Scientist: How does a nanobody grip a site where greasy and aromatic side chains lie among acidic groups and exposed backbone? The target is an endonuclease from Bacteroidota.

Target: MHQYYVYIVTNPERTVFYTGVTNDLEQRIIEHYLNKGRRKTFAGKYYCYNLIFYEAFQYINNAIAREKEIKGWNRKKKLTLIEAVNPSLTFFNAQLFDGWPPKEITTR

Starting nanobody: QLQLVESGGGLVQAGGSMRLSCAASGSNFILPMGWHRQAPGKQRELVAAIDLIGAYYDDSVKGRFTISRDNTKNTVYLQMNSLKVEDTAVYYCARLRFSNFDADYWGQGTQVTVSS

Predicted complex (target, then binder):
Amino acid sequence: MHQYYVYIVTNPERTVFYTGVTNDLEQRIIEHYLNKGRRKTFAGKYYCYNLIFYEAFQYINNAIAREKEIKGWNRKKKLTLIEAVNPSLTFFNAQLFDGWPPKEITTR
Amino acid sequence: QLQLVESGGGLVQAGGSMRLSCAASGSNFILPMGWHRQAPGKQRELVAAIDLIGAYYDDSVKGRFTISRDNTKNTVYLQMNSLKVEDTAVYYCARLRFSNFDADYWGQGTQVTVSS
């Protein structure tokens, strides 16, 4: 059973990457979207809510270690990882939620 | 709307092998896909799952079962080797949400019977 996810989100222009770790990937992506434009967080400030990569982990310590590793990489190394499974940098949001954004949050 | 159709079940002797298939009516492989089984008188249990990066197995089947997928055919497979009588169950294909691997779509199931 997997309960932890390391993920990468990006802005619409794909110029800024944010790496995070969570135990609820779907809810965390919604939170990123709702926080877009809010300057108190990096992902909010840079509009990073489009999911382009994830890895699943059973143990939190392995997920945290992986998140720290990826955060230390330059853009080229992050792209190599992402493009191995997502060559077009397609935003996974619509597939993940069977449509994007979900109707219950579109009034924001 | 996603539809899942299992095939490949049947009767097999203990020690034998069988391959199950799950054809999906869409091309959404971002969410995990899983195989569950339900033995008579028991609750349905997750046996194996596959996601973007990797595959995951219940301890009772590790080393004997292999989950895989073919994106060109929109199909998920379960290769079952070294079958035991205890593997007898109805096997269900499912699409899984990340939240505790709750299934949001199920196939109809396929019977696997392992005889001694």

Colleague: It must bury nonpolar surface while giving polar groups partners. All structures and binding effects here come from a prediction model, not from laboratory measurement. Numbering runs sequentially along each chain, with no antibody scheme. The baseline is the best design so far, initially the starting one.

Scientist: Is the F29W+I30L+R95F variant a stronger binder than the baseline?

Colleague: No, it is predicted to be much weaker. In CDR1, Phe29 grazes target Gln95, and Ile30 rests against target Phe92 and Gln95. CDR3's Arg95 forms a salt bridge with target Asp98, which phenylalanine cannot do. That may contribute, but the variant has no reliable placement.

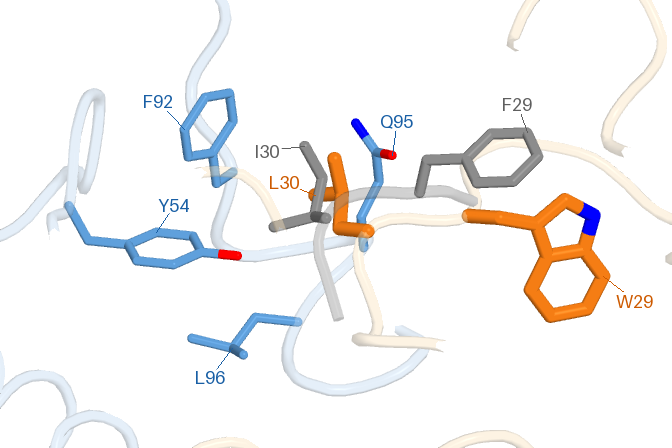
I30L+F29W overlaid on the baseline pose near target Tyr54, Phe92 and Gln95, with old side chains gray, new ones orange and target residues blue. The close-ups each come from a single predicted structure, whose polar contacts are dashed; the description keeps to bonds found in a majority of the models.

Scientist: Tell me if N28F+L52V+Y56S compromises binding.

Colleague: Yes, predicted binding is severely compromised. Binder Asn28 touches target Gln95, binder Tyr56 is peripheral, and CDR2's Leu52 nestles among target Tyr54, Val85 and Phe92. Valine may be too short for that patch, though the new contacts are unresolved.

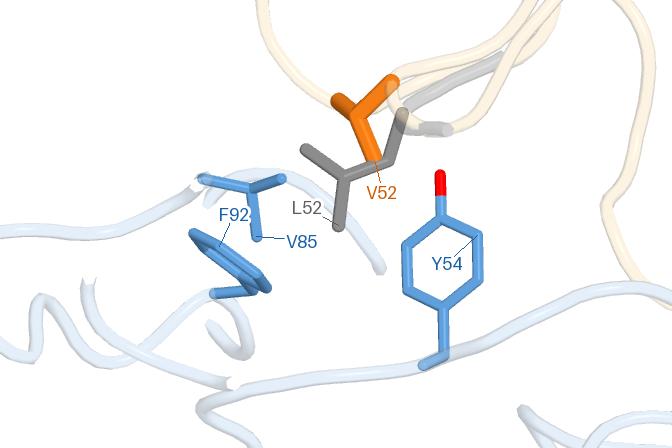
L52V beside target Tyr54, Val85 and Phe92.

Scientist: Is the F98L variant predicted to be the better binder here?

Colleague: No, predicted worse. CDR3's Phe98 lies against target Tyr5, Leu25, Glu26, Tyr54 and Leu96. Leucine offers less surface, which may matter in this baseline, but no dependable pose confirms it.

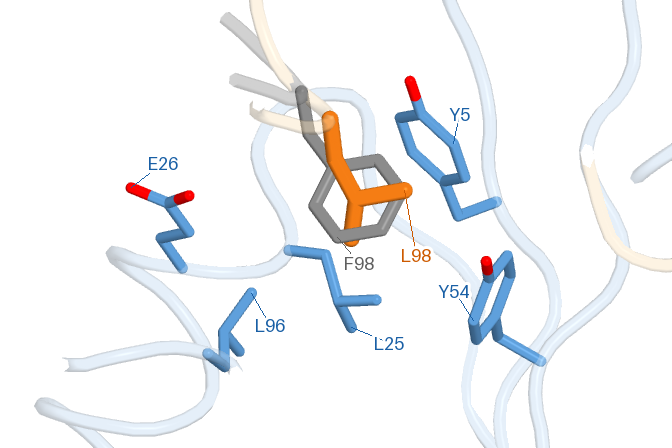
F98L among target Tyr5, Leu25, Glu26, Tyr54 and Leu96.

Scientist: Does D51N reduce the binder's affinity for the target?

Colleague: Yes, it sharply reduces computed affinity. CDR2's Asp51 leans on target Tyr54. Asparagine has a similar shape without the charge; its placement is uncertain, and the contacts don't explain the drop.

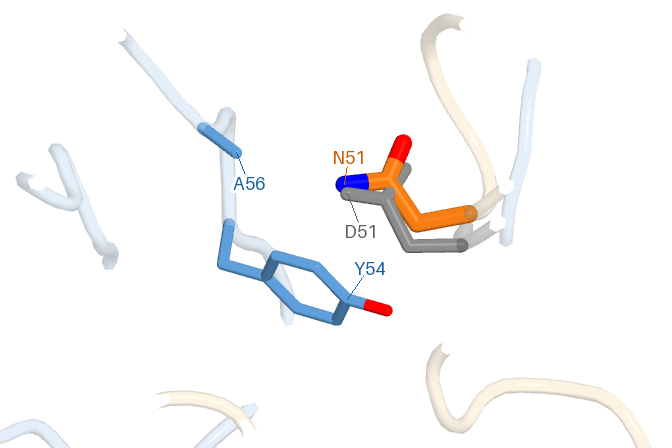
D51N near target Tyr54 and Ala56.

Scientist: In your view, is L52M+I53Y+R95Y a gain or a loss for binding?

Colleague: Seemingly a large loss, as modelled. It alters Leu52's nonpolar fit, puts a ring where Ile53 meets target Phe53 and Glu55, and removes the charge facing target Asp98. Without a settled pose, any of these could be responsible.

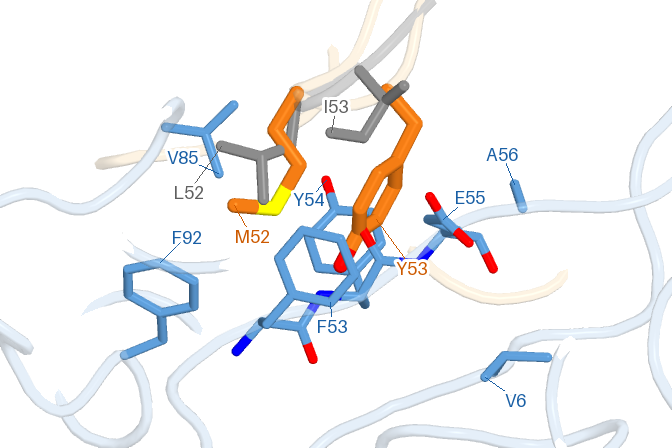
I53Y+L52M overlaid on the baseline pose near target Phe53, Tyr54, Glu55 and Phe92.

Scientist: Hypothetically, would I30W+I53W+F98M make binding worse or better?

Colleague: Much worse, by prediction. Both isoleucines already touch the target, so tryptophans may crowd it, while methionine gives up the ring beside target Tyr5 and Tyr54. No trustworthy arrangement emerges to check this.

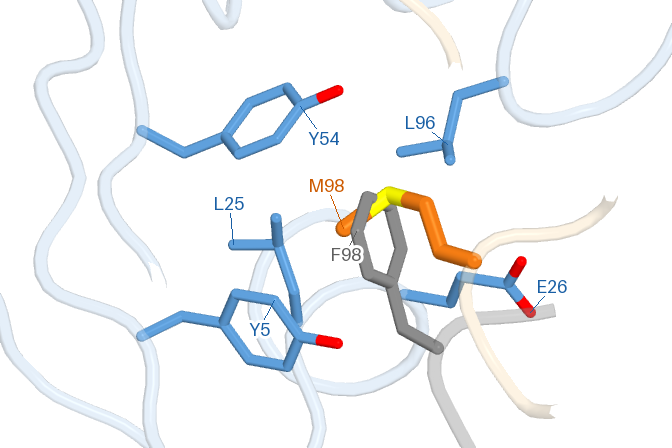
F98M among target Tyr5, Leu25, Glu26, Tyr54 and Leu96.

Scientist: Is I53Y+Y56Q+R95H stronger than the baseline?

Colleague: No, it is expected to be far weaker. Tyrosine again adds bulk by target Phe53, and mostly neutral histidine is a poor salt-bridge partner for target Asp98. Binder Tyr56 has little contact to lose. These are inferences, since the variant cannot be placed reliably.

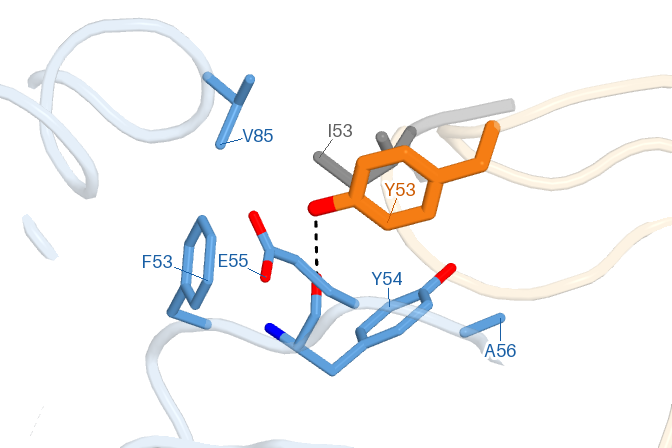
I53Y near target Phe53, Tyr54, Glu55 and Val85.

Scientist: Tell me if I30A+I53T+F98L compromises binding.

Colleague: It doesn't; it strengthens predicted binding and becomes the baseline. Ala30 keeps a backbone hydrogen bond to target Tyr54 and adds one to target Gln95. Thr53, branched like isoleucine but carrying a hydroxyl, bonds to target Tyr54's backbone and reaches target Val85. Leu98 keeps the backbone bond to target Tyr5 but loses target Leu25 and Glu26. Binder Phe29 now meets target Phe92, while binder Asn28 eases off target Gln95. Since F98L alone fares worse, the benefit presumably depends on its companions.

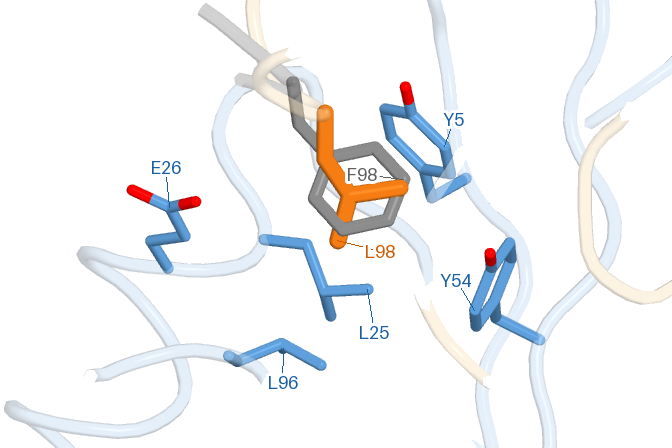
F98L with target Tyr5, Leu25, Glu26, Tyr54 and Leu96.

Scientist: Is L52Y+L98N+Y105R predicted to be the better binder?

Colleague: No, predicted far worse. Both leucines occupy largely nonpolar patches around target Tyr54, where tyrosine may be too large and asparagine too polar. CDR3's Tyr105 only skims target Asp98, and the pose is too uncertain to say whether arginine pairs there.

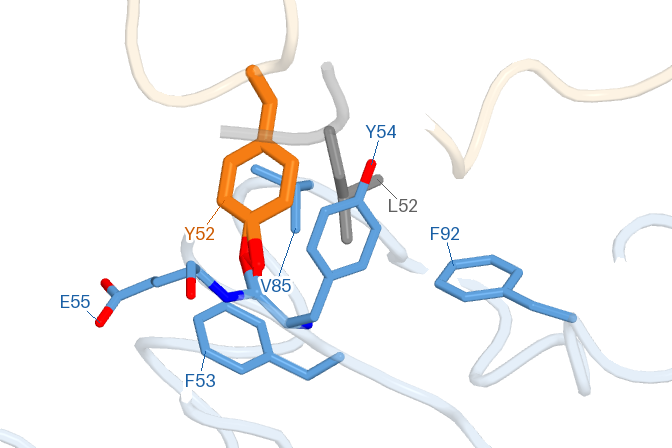
L52Y near target Phe53, Tyr54, Val85 and Phe92.

Scientist: Does L31N+R95S+L98N reduce affinity?

Colleague: Yes, modelled affinity falls steeply. CDR1's Leu31 and CDR3's Leu98 both cover target Leu96, and amides are costly to bury against hydrocarbon. Serine also forfeits the salt bridge to target Asp98. Each is a plausible cause, but the new interface is undefined.

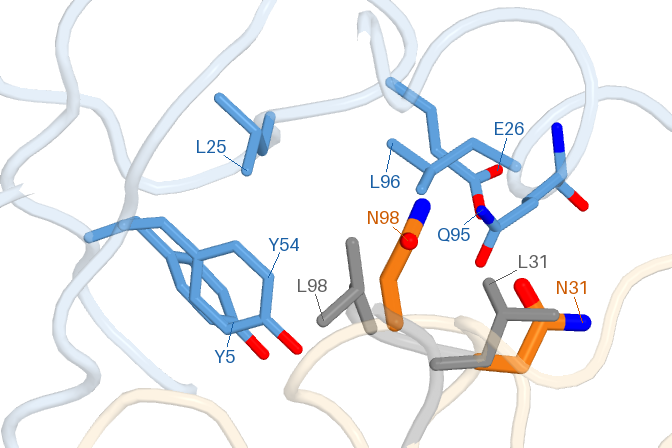
L98N+L31N overlaid on the baseline pose near target Tyr5, Tyr54, Gln95 and Leu96.

Scientist: Is N100I a gain or a loss?

Colleague: Seemingly neither; the prediction is a wash, so the baseline stays. CDR3's Asn100 brushes target Met1, whereas isoleucine settles against target His2. Binder Leu98 gains target Leu25, but losses in CDR2, including Leu52's backbone bond to target Tyr54, may offset that.

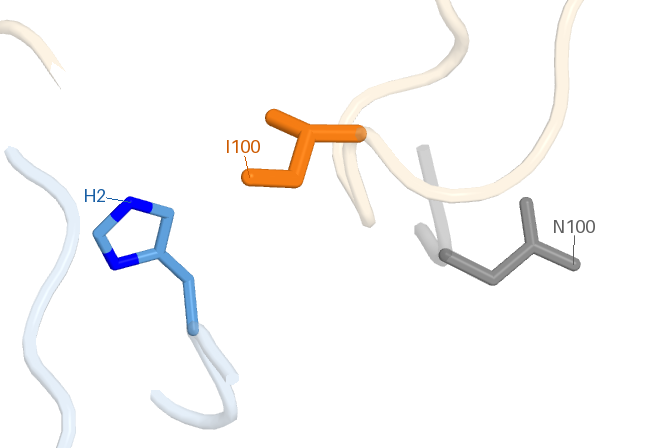
N100I beside target His2, with the old binder overlaid on the new pose.

Scientist: Hypothetically, would F29L make binding worse or better?

Colleague: Better, as computed, and it is carried forward. Leu29 retains contact with target Phe92 and a backbone bond to target Gln95, and also reaches target Asn86. The smaller, still nonpolar side chain may fit this spot more comfortably.

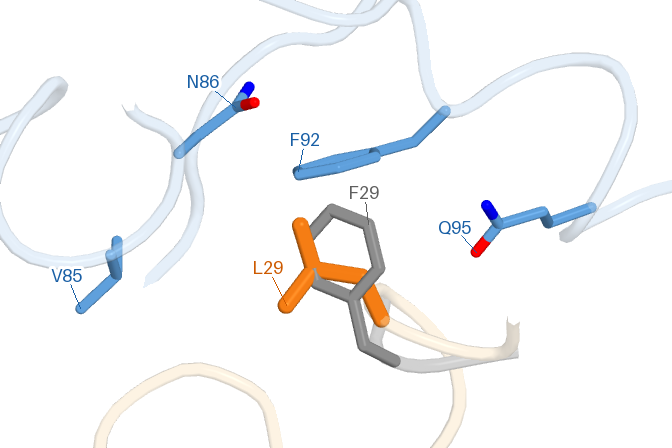
F29L near target Val85, Asn86, Phe92 and Gln95.

Scientist: Is the P32R variant a stronger binder than the baseline?

Colleague: No, it is predicted to be much weaker. CDR1's Pro32 hardly reaches target Tyr54, so lost contact explains little. Proline may brace the loop, and arginine brings a charge to accommodate, but its position is unresolved.

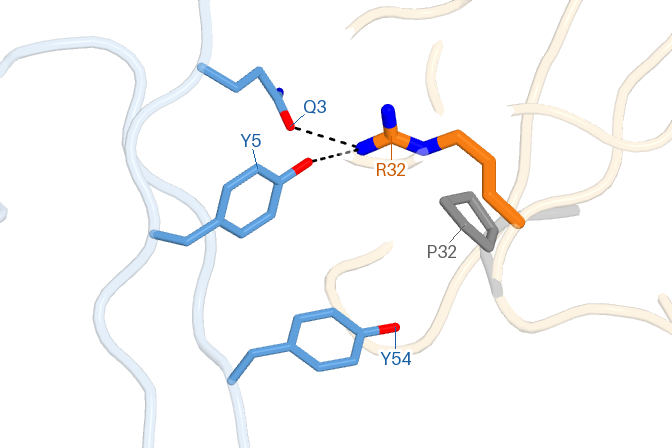
P32R near target Gln3, Tyr5 and Tyr54.

Scientist: Tell me if A30P+D51T+F101G compromises binding.

Colleague: Yes, heavily, according to the prediction. Ala30 bonds through its backbone to target Tyr54 and Gln95, and proline, lacking an amide hydrogen, could disrupt that. Thr51 adds branching beside target Tyr54, and glycine may loosen CDR3, although Phe101 has no consistent target contact. No credible pose separates these effects.

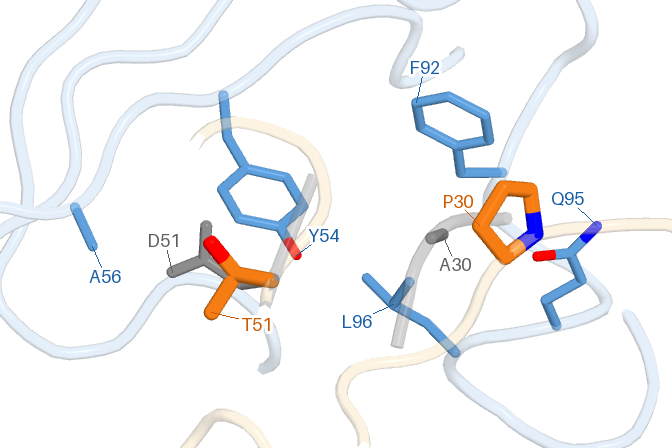
A30P+D51T overlaid on the baseline pose near target Tyr54, Phe92 and Gln95.

Scientist: Is N28V+P32R+D51N predicted to be the better binder here?

Colleague: Yes, predicted far better, making it the baseline. Arg32 hydrogen-bonds to target Tyr5, Asn51 stays against target Tyr54, and Val28 remains marginal. Binder Ser27 gains a bond to target Gln95, and binder Arg95 one to target Leu96's backbone. In exchange, binder Leu29 and Ala30 lose some contact with target Gln95, and binder Arg97 loses its salt bridge to target Glu26.

P32R and D51N each fare badly alone on earlier baselines, so they seem to depend on context. Perhaps neutralizing Asp51 frees Arg32 to face the target, though a role for Val28 cannot be excluded.

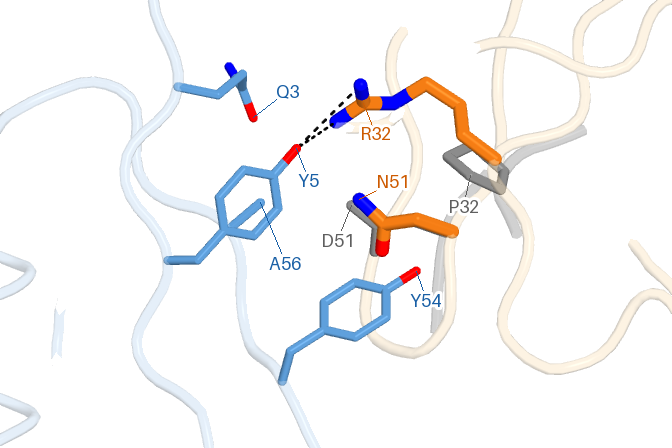
D51N+P32R near target Gln3, Tyr5, Tyr54 and Ala56.

Scientist: Does D104T reduce affinity?

Colleague: No, it leaves predicted affinity about as is, and the baseline stands. Neither side chain at this CDR3 position holds a lasting target contact. Binder Leu98 loses its backbone bond and packing with target Glu26, at little apparent cost.

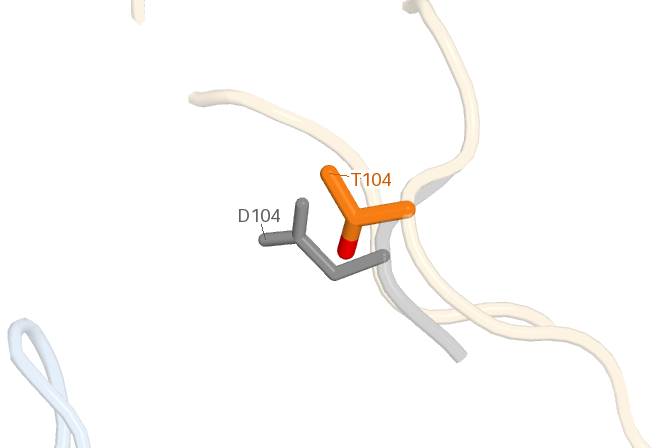
D104T, with no target residue close enough to draw.

Scientist: In your view, is L29F+R32Q+N51Q a gain or a loss?

Colleague: Seemingly a large loss in modelled binding. Both glutamines bond to target Gln3, replacing Arg32's bond to target Tyr5 and Asn51's contact with target Tyr54. Phe29 keeps target Phe92 and adds target Gln95, but binder Thr53 loses its bond to target Tyr54's backbone. The new contacts appear to be poor substitutes, though no substitution is isolated.

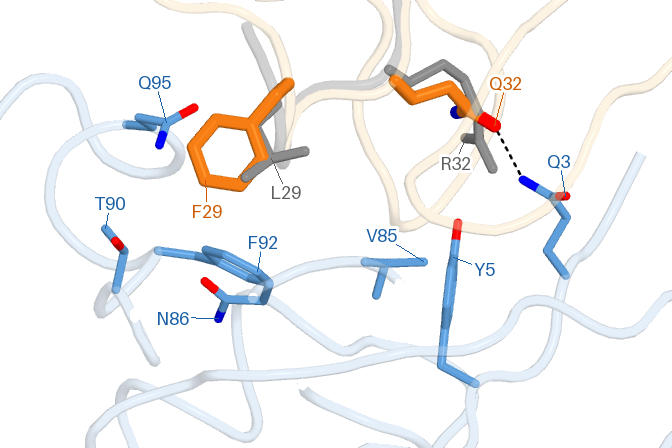
L29F+R32Q near target Gln3, Tyr5, Phe92 and Gln95.

Scientist: Which design is best overall?

Colleague: The one carrying N28V+F29L+I30A+P32R+D51N+I53T+F98L, predicted to bind far better than the start.

Its sequence: QLQLVESGGGLVQAGGSMRLSCAASGSVLALRMGWHRQAPGKQRELVAAINLTGAYYDDSVKGRFTISRDNTKNTVYLQMNSLKVEDTAVYYCARLRLSNFDADYWGQGTQVTVSS

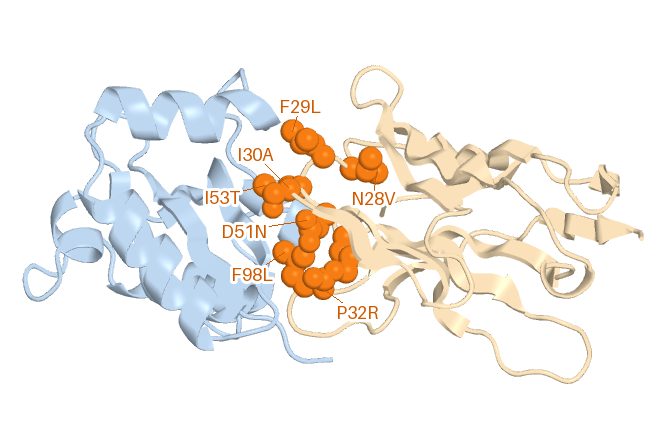
The final complex, with the target pale blue, the binder pale orange and side chains that differ from the start as orange spheres.

Scientist: What does this target want from a binder?

Colleague: The predictions favor moderately sized nonpolar side chains surrounded by hydrogen bonds. Binder Leu29, Leu31, Leu52 and Leu98 cover the surface formed by target Tyr5, Tyr54, Phe92 and Leu96, while the backbone at binder positions 30, 52 and 98 bonds to those tyrosines. Small Ala30 and hydroxyl-bearing Thr53 are favored as a set with Leu98, as are Arg32 and neutral Asn51 with Val28. Binder Arg95 supplies a positive partner for target Asp98.

The predictions disfavor aromatic bulk at binder position 53, tryptophan or proline at 30, asparagine at 31 or 98, and replacing Leu52 or Arg95, although all that evidence comes from combined substitutions. They also favor keeping the sets together, since F98L, P32R and D51N each weaken predicted binding when introduced alone.